Student: A lysine on a target helix meets two aspartates and a leucine from this 63-residue minibinder. What surrounds it?

The target is a CHAT domain-containing protein from the Microgenomates group: MNHKSLLITRPFYENPTNYLFWWSELLVKLAKEKGFEISDLKNKKVTRKEVEGRLKKMKPSLVVFNGHGDDNSIYGQDDEMLISIGFNDHLLIDKIIFARSCLSAKNLGKACVKLGTTSYIGYDEDFVFIFDIDYVSKPLLDKTARLFLEPSNQVVRSLLKGNLTSYANNSGKEMFLKNITSLLTSETTKEDSSILRYLVWDMKHQVCLGDQNAKI

The starting binder is: MPKTMDELLDELNEVFRADETDAERAADLLRQLAERLGLEVEFEAWPLPGGRVRFTITIRRPA

In silico complex, binder last:
């Protein structure tokens, strides 16, 4: 009866992490509506000790990381390392992972799948989003950030609805494509071209590693 | 060999890097990307002066 379980990390200490924090609130709400058991690690709780404890005891079927990363590691509050290749990546064995972090699918994700992680969905380069400084106190109203964060959220929304990992990844890419096409209008500006390039970048670098047909 | 999604996305990024957007190229790349995602897509594209383009797109899942 605990196969529907979510561990999510939501650091909160700078504008980019705060955007991911609030946009992930929508995912926590959906998981509650779907009857998931949720471990929602927020702010100063986003530590390696708390994450490792939850991975060992709760054994969540879905793990969602938000925050900074590099090609070998995922970070939490105030850049504390949470998961690193060759150190504690074995804790992700038999789990489905979505890592909304820069680069970590490049090396960490591949190593995880080799060790037995069911699927690792994330970004094998920088995950880029643009936000409007006037909305940093209310990130969910930021229409510019929505162009990037709604499609990345769609991956998790699809997984929470019981879809296969490859379908969920493609559902996110479909939303990126929708946003790209909507910005290609008779009103397209030079500023829109920069946003379009970043949308194309995120769409390209969102990858689903491991089992393409797994589900929560 | 048909182009991969990555190749199509690289070409699309190059289209958006140009000083003026090639509307016909962008529309063709977007069509191919939709097909790679397994979508049935209907869209109309009108190239406009200055390299701008107008799109209407309807995305449907195959029956």

Tutor: Every structure here is predicted, and every verdict on binding comes from scoring those modelled interfaces, with nothing measured. That lysine, Lys204, forms a salt bridge with binder Asp10 and touches Asp6 and Leu9. Further along the binder's first helix, Phe16 sits among target Ile180, Leu196, Arg197 and Val200. Leucines in and just after the second helix cover the target from Asn170 to Thr181.

Student: What does V53L do, in the binder's second strand?

Tutor: Predicted affinity is about unchanged, so the start remains the incumbent, our best design so far. Val53 only grazes target Ser186, and leucine finds no lasting contact, suggesting little is at stake here.

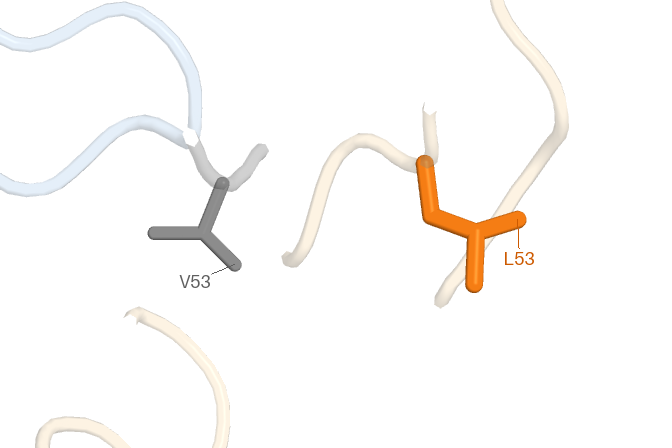
V53L, with the old binder laid onto the new pose: old side chain gray, new orange, and no target residue (otherwise blue) near enough to draw. Only one of the repeated predictions is pictured each time, with dashes for its possible hydrogen bonds; a bond that most other predictions lack is treated as absent in the text.

Student: And R17W with L39F?

Tutor: The pair is predicted to bind more weakly and is dropped. Binder Arg17 lay against target Arg197, and loop residue Leu39 against target Glu174. The variant cannot be placed reliably, so crowding by either new ring is only a guess.

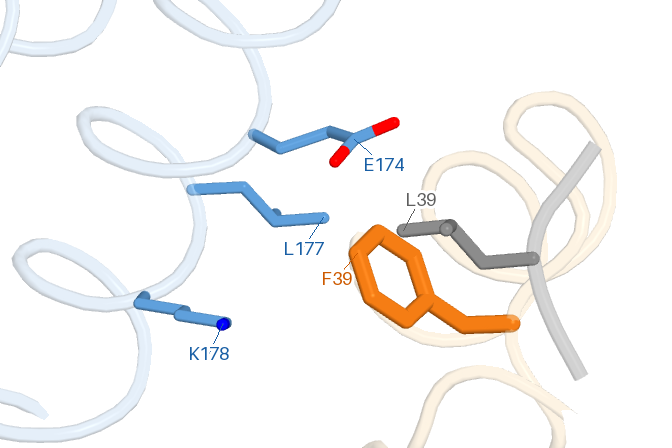
L39F with target Glu174, Leu177 and Lys178.

Student: How about L9M with A26K?

Tutor: Predicted affinity falls sharply, and the incumbent stays. Binder Leu9 nestled against target Val200, Met203 and Lys204, while Ala26 skimmed target Leu184. No trustworthy pose emerges. A more flexible chain at 9, or a charge beside that target leucine, could be responsible.

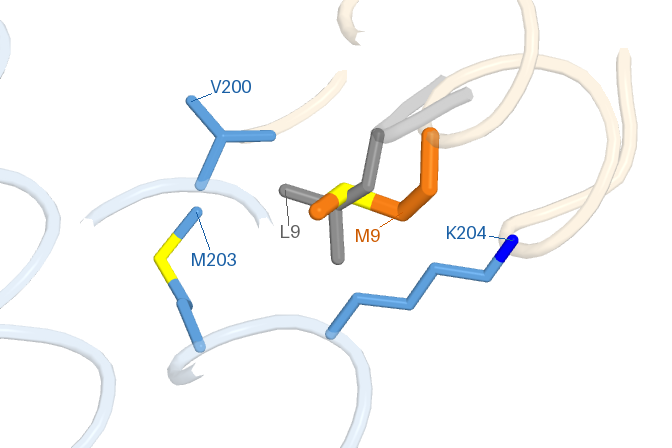
L9M with target Val200, Met203 and Lys204.

Student: What happens with F16W alone?

Tutor: It is expected to be a weaker binder, so Phe16 stays. Phenylalanine fits among target Ile180, Leu196, Arg197 and Val200. The tryptophan variant's placement is uncertain; its double ring may be too large for this mostly nonpolar patch.

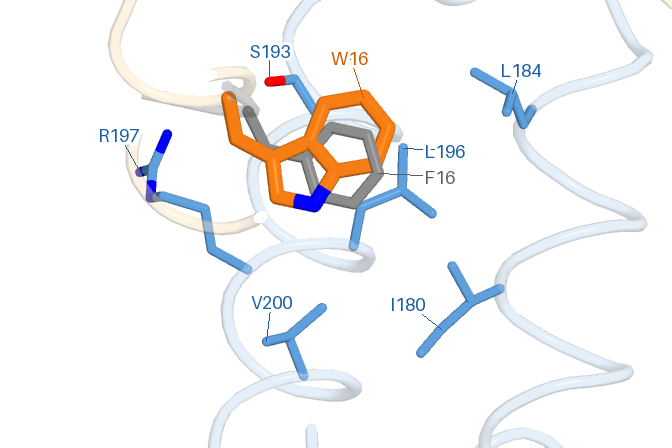
F16W with target Ile180, Leu184, Ser193, Leu196, Arg197 and Val200.

Student: What about V41L and R52N, one in each strand?

Tutor: Predicted affinity rises, and both enter the incumbent. Neither original residue had a steady partner. Leu41 now just reaches target Thr181, while Asn52 remains out of contact. That light touch hardly explains the gain, and neither substitution can take the credit alone.

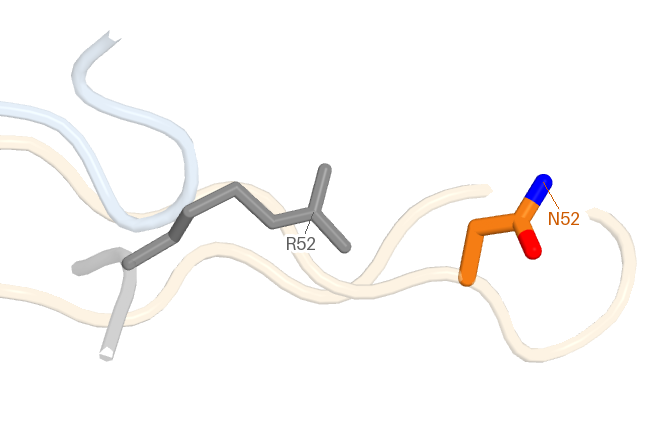
R52N, with the old binder laid onto the new pose and no target residue near enough to draw.

Student: How does D10N with T21D fare on that background?

Tutor: It is far inferior by the score and is discarded. Binder Asp10 paired with target Lys204, and loop residue Thr21 brushed target Leu184 and Ser193. There is no dependable new pose. Asparagine lacks the charge for the salt bridge, a plausible cost, but the added charge at 21 may also hurt.

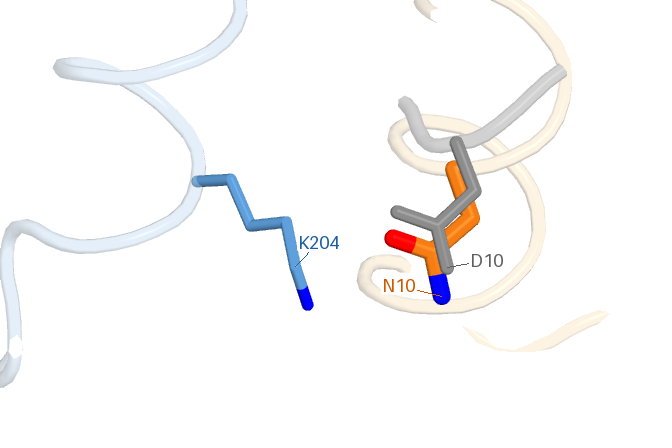
D10N with target Lys204.

Student: And I57F, in the second strand?

Tutor: This is predicted to bind more tightly and is kept. Phe57 rests on target Thr181 and Leu184, as isoleucine did, and its broad ring may cover their nonpolar parts better. Elsewhere, binder Val53 gains a backbone hydrogen bond with target Ser186, while binder Ile59 leaves target Leu177.

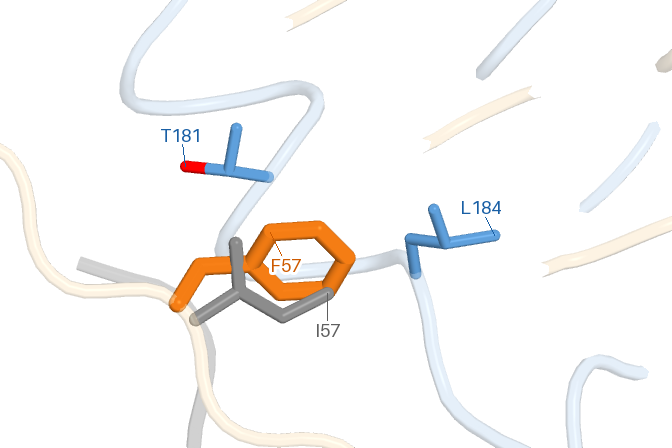
I57F with target Thr181 and Leu184.

Student: This step combines M5I, L9I and L39N. What follows?

Tutor: A large fall in predicted affinity, so none is kept. Binder Met5 lightly touched target Lys173 and Met203, Leu9 sat against the target's Val200 patch, and Leu39 against its Glu174. The new arrangement is uncertain. Isoleucine branches near the backbone and may suit the helix less well, while asparagine gives up nonpolar surface.

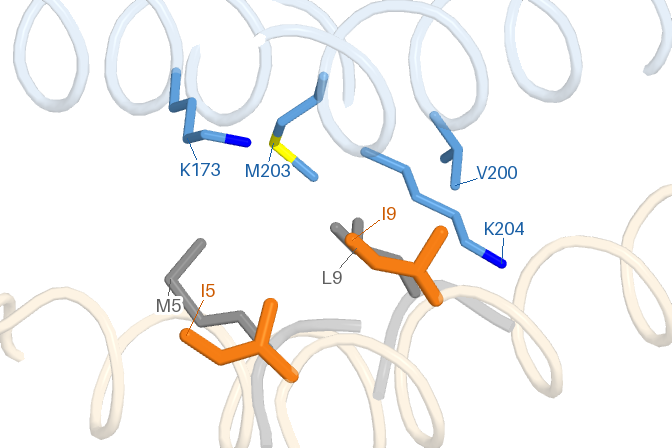
L9I and M5I with target Lys173, Val200, Met203 and Lys204.

Student: What of N13T with F55L?

Tutor: It is superior by the score and becomes the incumbent. Binder Asn13 hydrogen-bonded to target Arg197; threonine only grazes that residue and Val200, but a backbone hydrogen bond now links binder Phe16 with Arg197. Position 55 shifts from target Thr185 and Ser186 to Leu184, a natural partner for leucine. These gains may outweigh two lost contacts, binder Leu30 with target Thr181 and binder Val53 with target Ser186.

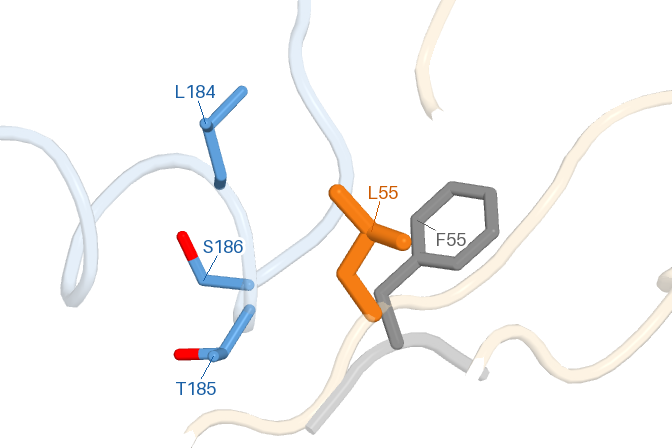
F55L with target Leu184, Thr185 and Ser186.

Student: Then L33Y with L39I?

Tutor: That variant is predicted to bind much worse and is set aside. In the second helix, position 33 trades target Leu177 for Met203, while Ile39 still meets target Glu174. The binder gains a salt bridge from Asp19 to target Lys190, a hydrogen bond from Thr21 to target Ser193, and packing of Leu41 against target Thr181. However, its Leu9 loses Met203, and its Leu37 loses target Asn170 and Lys173. Perhaps that packing matters more than the additions.

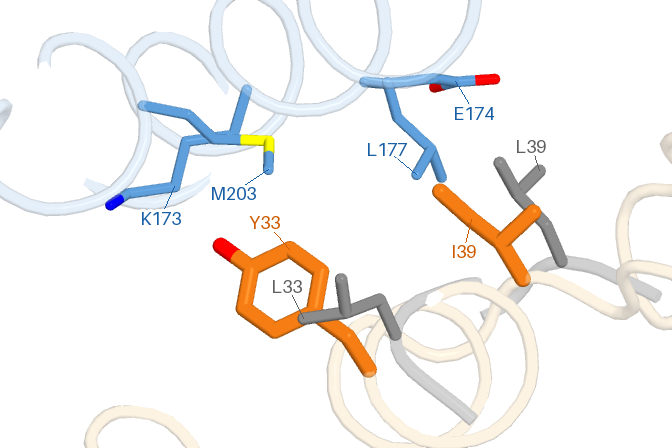
L39I and L33Y with target Lys173, Glu174, Leu177 and Met203.

Student: What do L39G and L55F give?

Tutor: A much weaker binder is expected, so the incumbent holds. Gly39 has no side chain to lay against target Glu174 and may loosen the loop. Phe55 only skims target Leu184 and Ser186, where leucine sat firmly on Leu184. Binder Leu30 regains target Thr181, evidently without compensating.

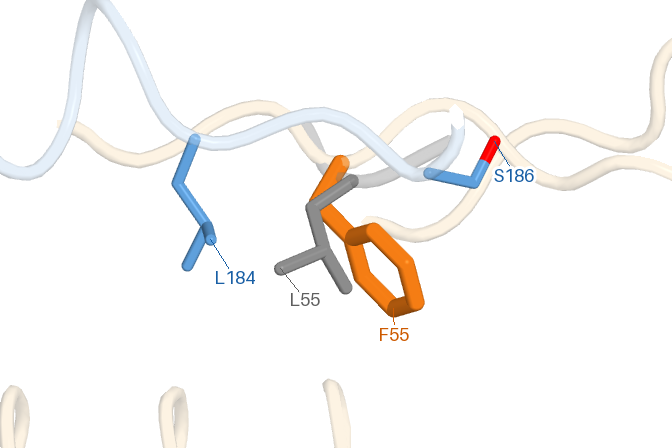
L55F with target Leu184 and Ser186.

Student: And the single substitution Q32E, in the second helix?

Tutor: Predicted affinity falls steeply, so Gln32 stays. Neither side chain keeps any contact with the target. The binder gains a negative charge, but the contacts do not explain the result.

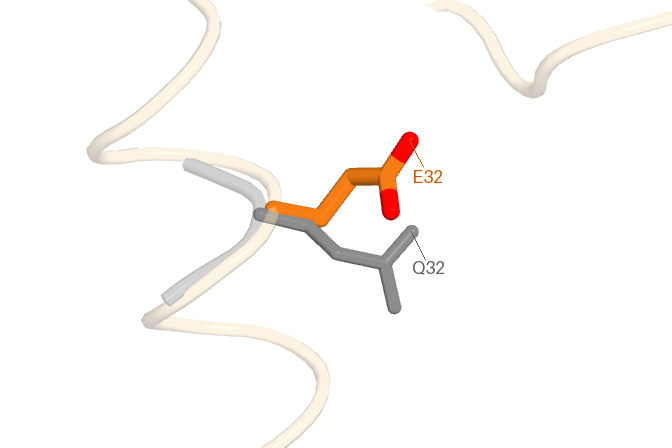
Q32E, with no target residue near enough to draw.

Student: How about M5N with L48H?

Tutor: The pair is predicted to bind far more weakly and is dropped. His48, at a first-strand position previously out of contact, touches and hydrogen-bonds to target Glu187. Meanwhile Asn5 loses methionine's light contact with target Lys173 and Met203, and binder Leu30 comes off target Leu177. A new hydrogen bond need not repay losses elsewhere.

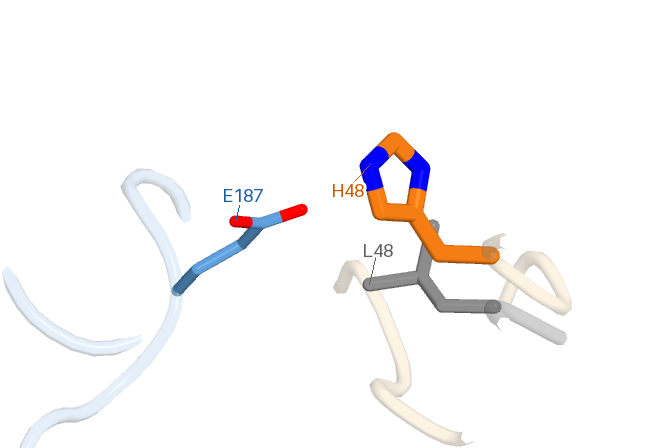
L48H with target Glu187.

Student: What about T21I, E24Y and T56K together?

Tutor: They are predicted to bind better, and all three carry forward. Thr21 only brushed target Ser193, whereas Ile21 settles against target Thr188, whose methyl group suits a nonpolar neighbour. Position 24 still has no steady partner, and 56 still grazes target Thr185. The loop contact is the visible difference, though this step does not isolate it.

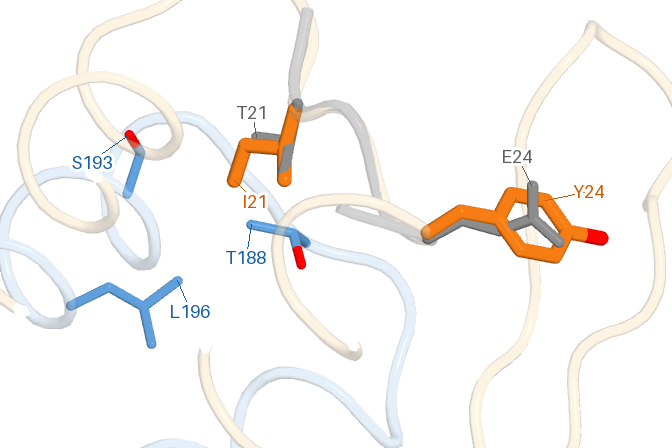
T21I and E24Y with target Thr188, Ser193 and Leu196.

Student: And D6Y, L12T and I21T?

Tutor: The result is far inferior by the score, leaving the incumbent in place. Binder Asp6, Leu12 and Ile21 rested on target Lys204, Val200 and Thr188, respectively. The variant has no reliable pose. Removing an acid near the lysine and making two nonpolar contacts more polar could each contribute.

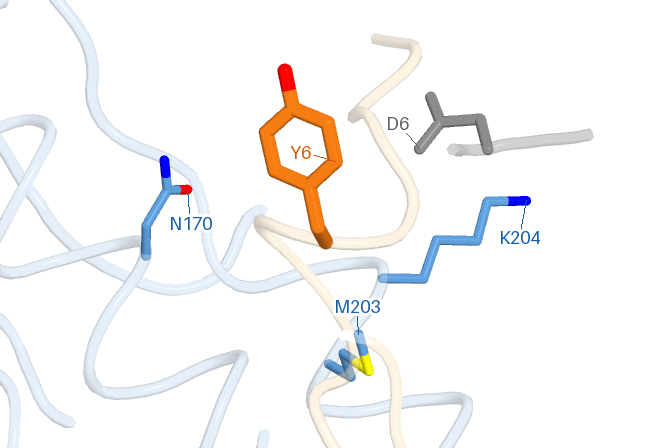
D6Y, with the variant laid onto the earlier design's pose, beside target Asn170, Met203 and Lys204.

Student: What comes of L33G with L37F?

Tutor: Predicted affinity falls, and neither is kept. Phe37 retains leucine's target partners, Asn170, Lys173 and Glu174, and adds Leu177 and Met203. Gly33 still skims Leu177 but loses Met203. Binder Leu30 moves from Leu177 to target Thr181, while binder Asp6 and Phe16 lose packing against target Lys204 and Leu184, respectively. Glycine may weaken the helix, or the ring may shift the binder.

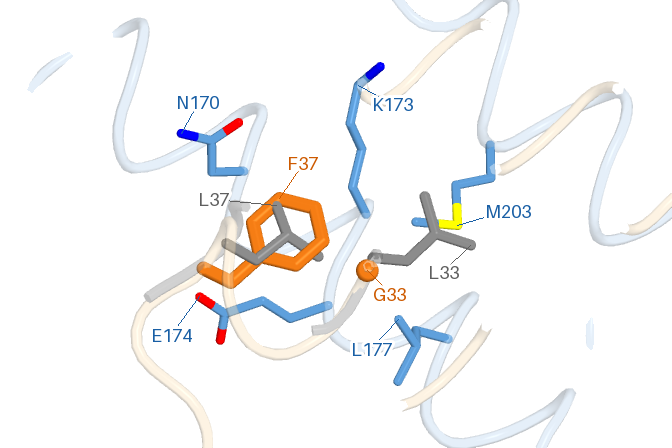
L37F and L33G with target Asn170, Lys173, Glu174, Leu177 and Met203.

Student: And M5A with L30A?

Tutor: This is expected to be a weaker binder, so the incumbent stands. Ala5 loses the faint contacts with target Lys173 and Met203. Leu30 pressed against target Leu177 and Ile180, whereas alanine scarcely reaches Leu177 and Thr181. Binder Ala26 and Leu33 close onto target Leu184 and Leu177, apparently too little to replace the missing bulk.

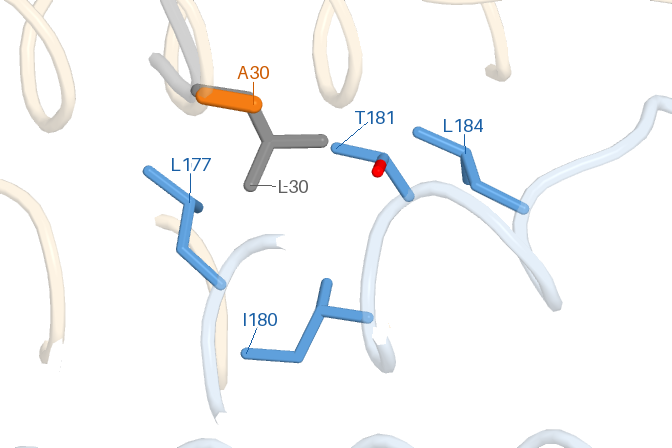
L30A with target Leu177, Ile180, Thr181 and Leu184.

Student: Which design comes out best overall?

Tutor: The one carrying N13T, T21I, E24Y, V41L, R52N, F55L, T56K and I57F. It is predicted to bind far better than the start, with a confidently modelled interface.

Its sequence is: MPKTMDELLDELTEVFRADEIDAYRAADLLRQLAERLGLELEFEAWPLPGGNVRLKFTIRRPA

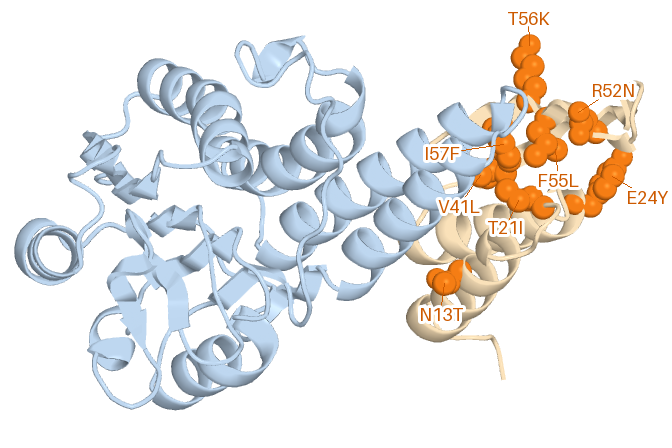
The whole final complex, target pale blue and binder pale orange, with side chains that differ from the start as orange spheres.

Student: So what does this target want from a binder?

Tutor: The predictions favor nonpolar side chains of fitting size along its helices. Binder Phe16 sits among target Ile180, Leu184, Leu196, Arg197 and Val200, with binder Leu9 and Leu12 also covering Val200. Binder Leu30 meets target Leu177 and Ile180, and binder Leu37 and Leu39 lie around target Glu174. Phenylalanine at 57, over target Thr181 and Leu184, is the one gain isolated by a single substitution; Ile21 and Leu55 arrive with other changes. Salt bridges join binder Asp10 to target Lys204 and binder Arg61 to target Glu174.

The predictions disfavor tryptophan at 16 and, for unclear reasons, glutamate at 32. With less certainty, because those substitutions come in groups, they argue against neutralizing Asp10, trimming Leu30, or replacing Met5, Leu9, Leu33 or Leu39. They favor extra contacts that leave the main helical packing largely intact.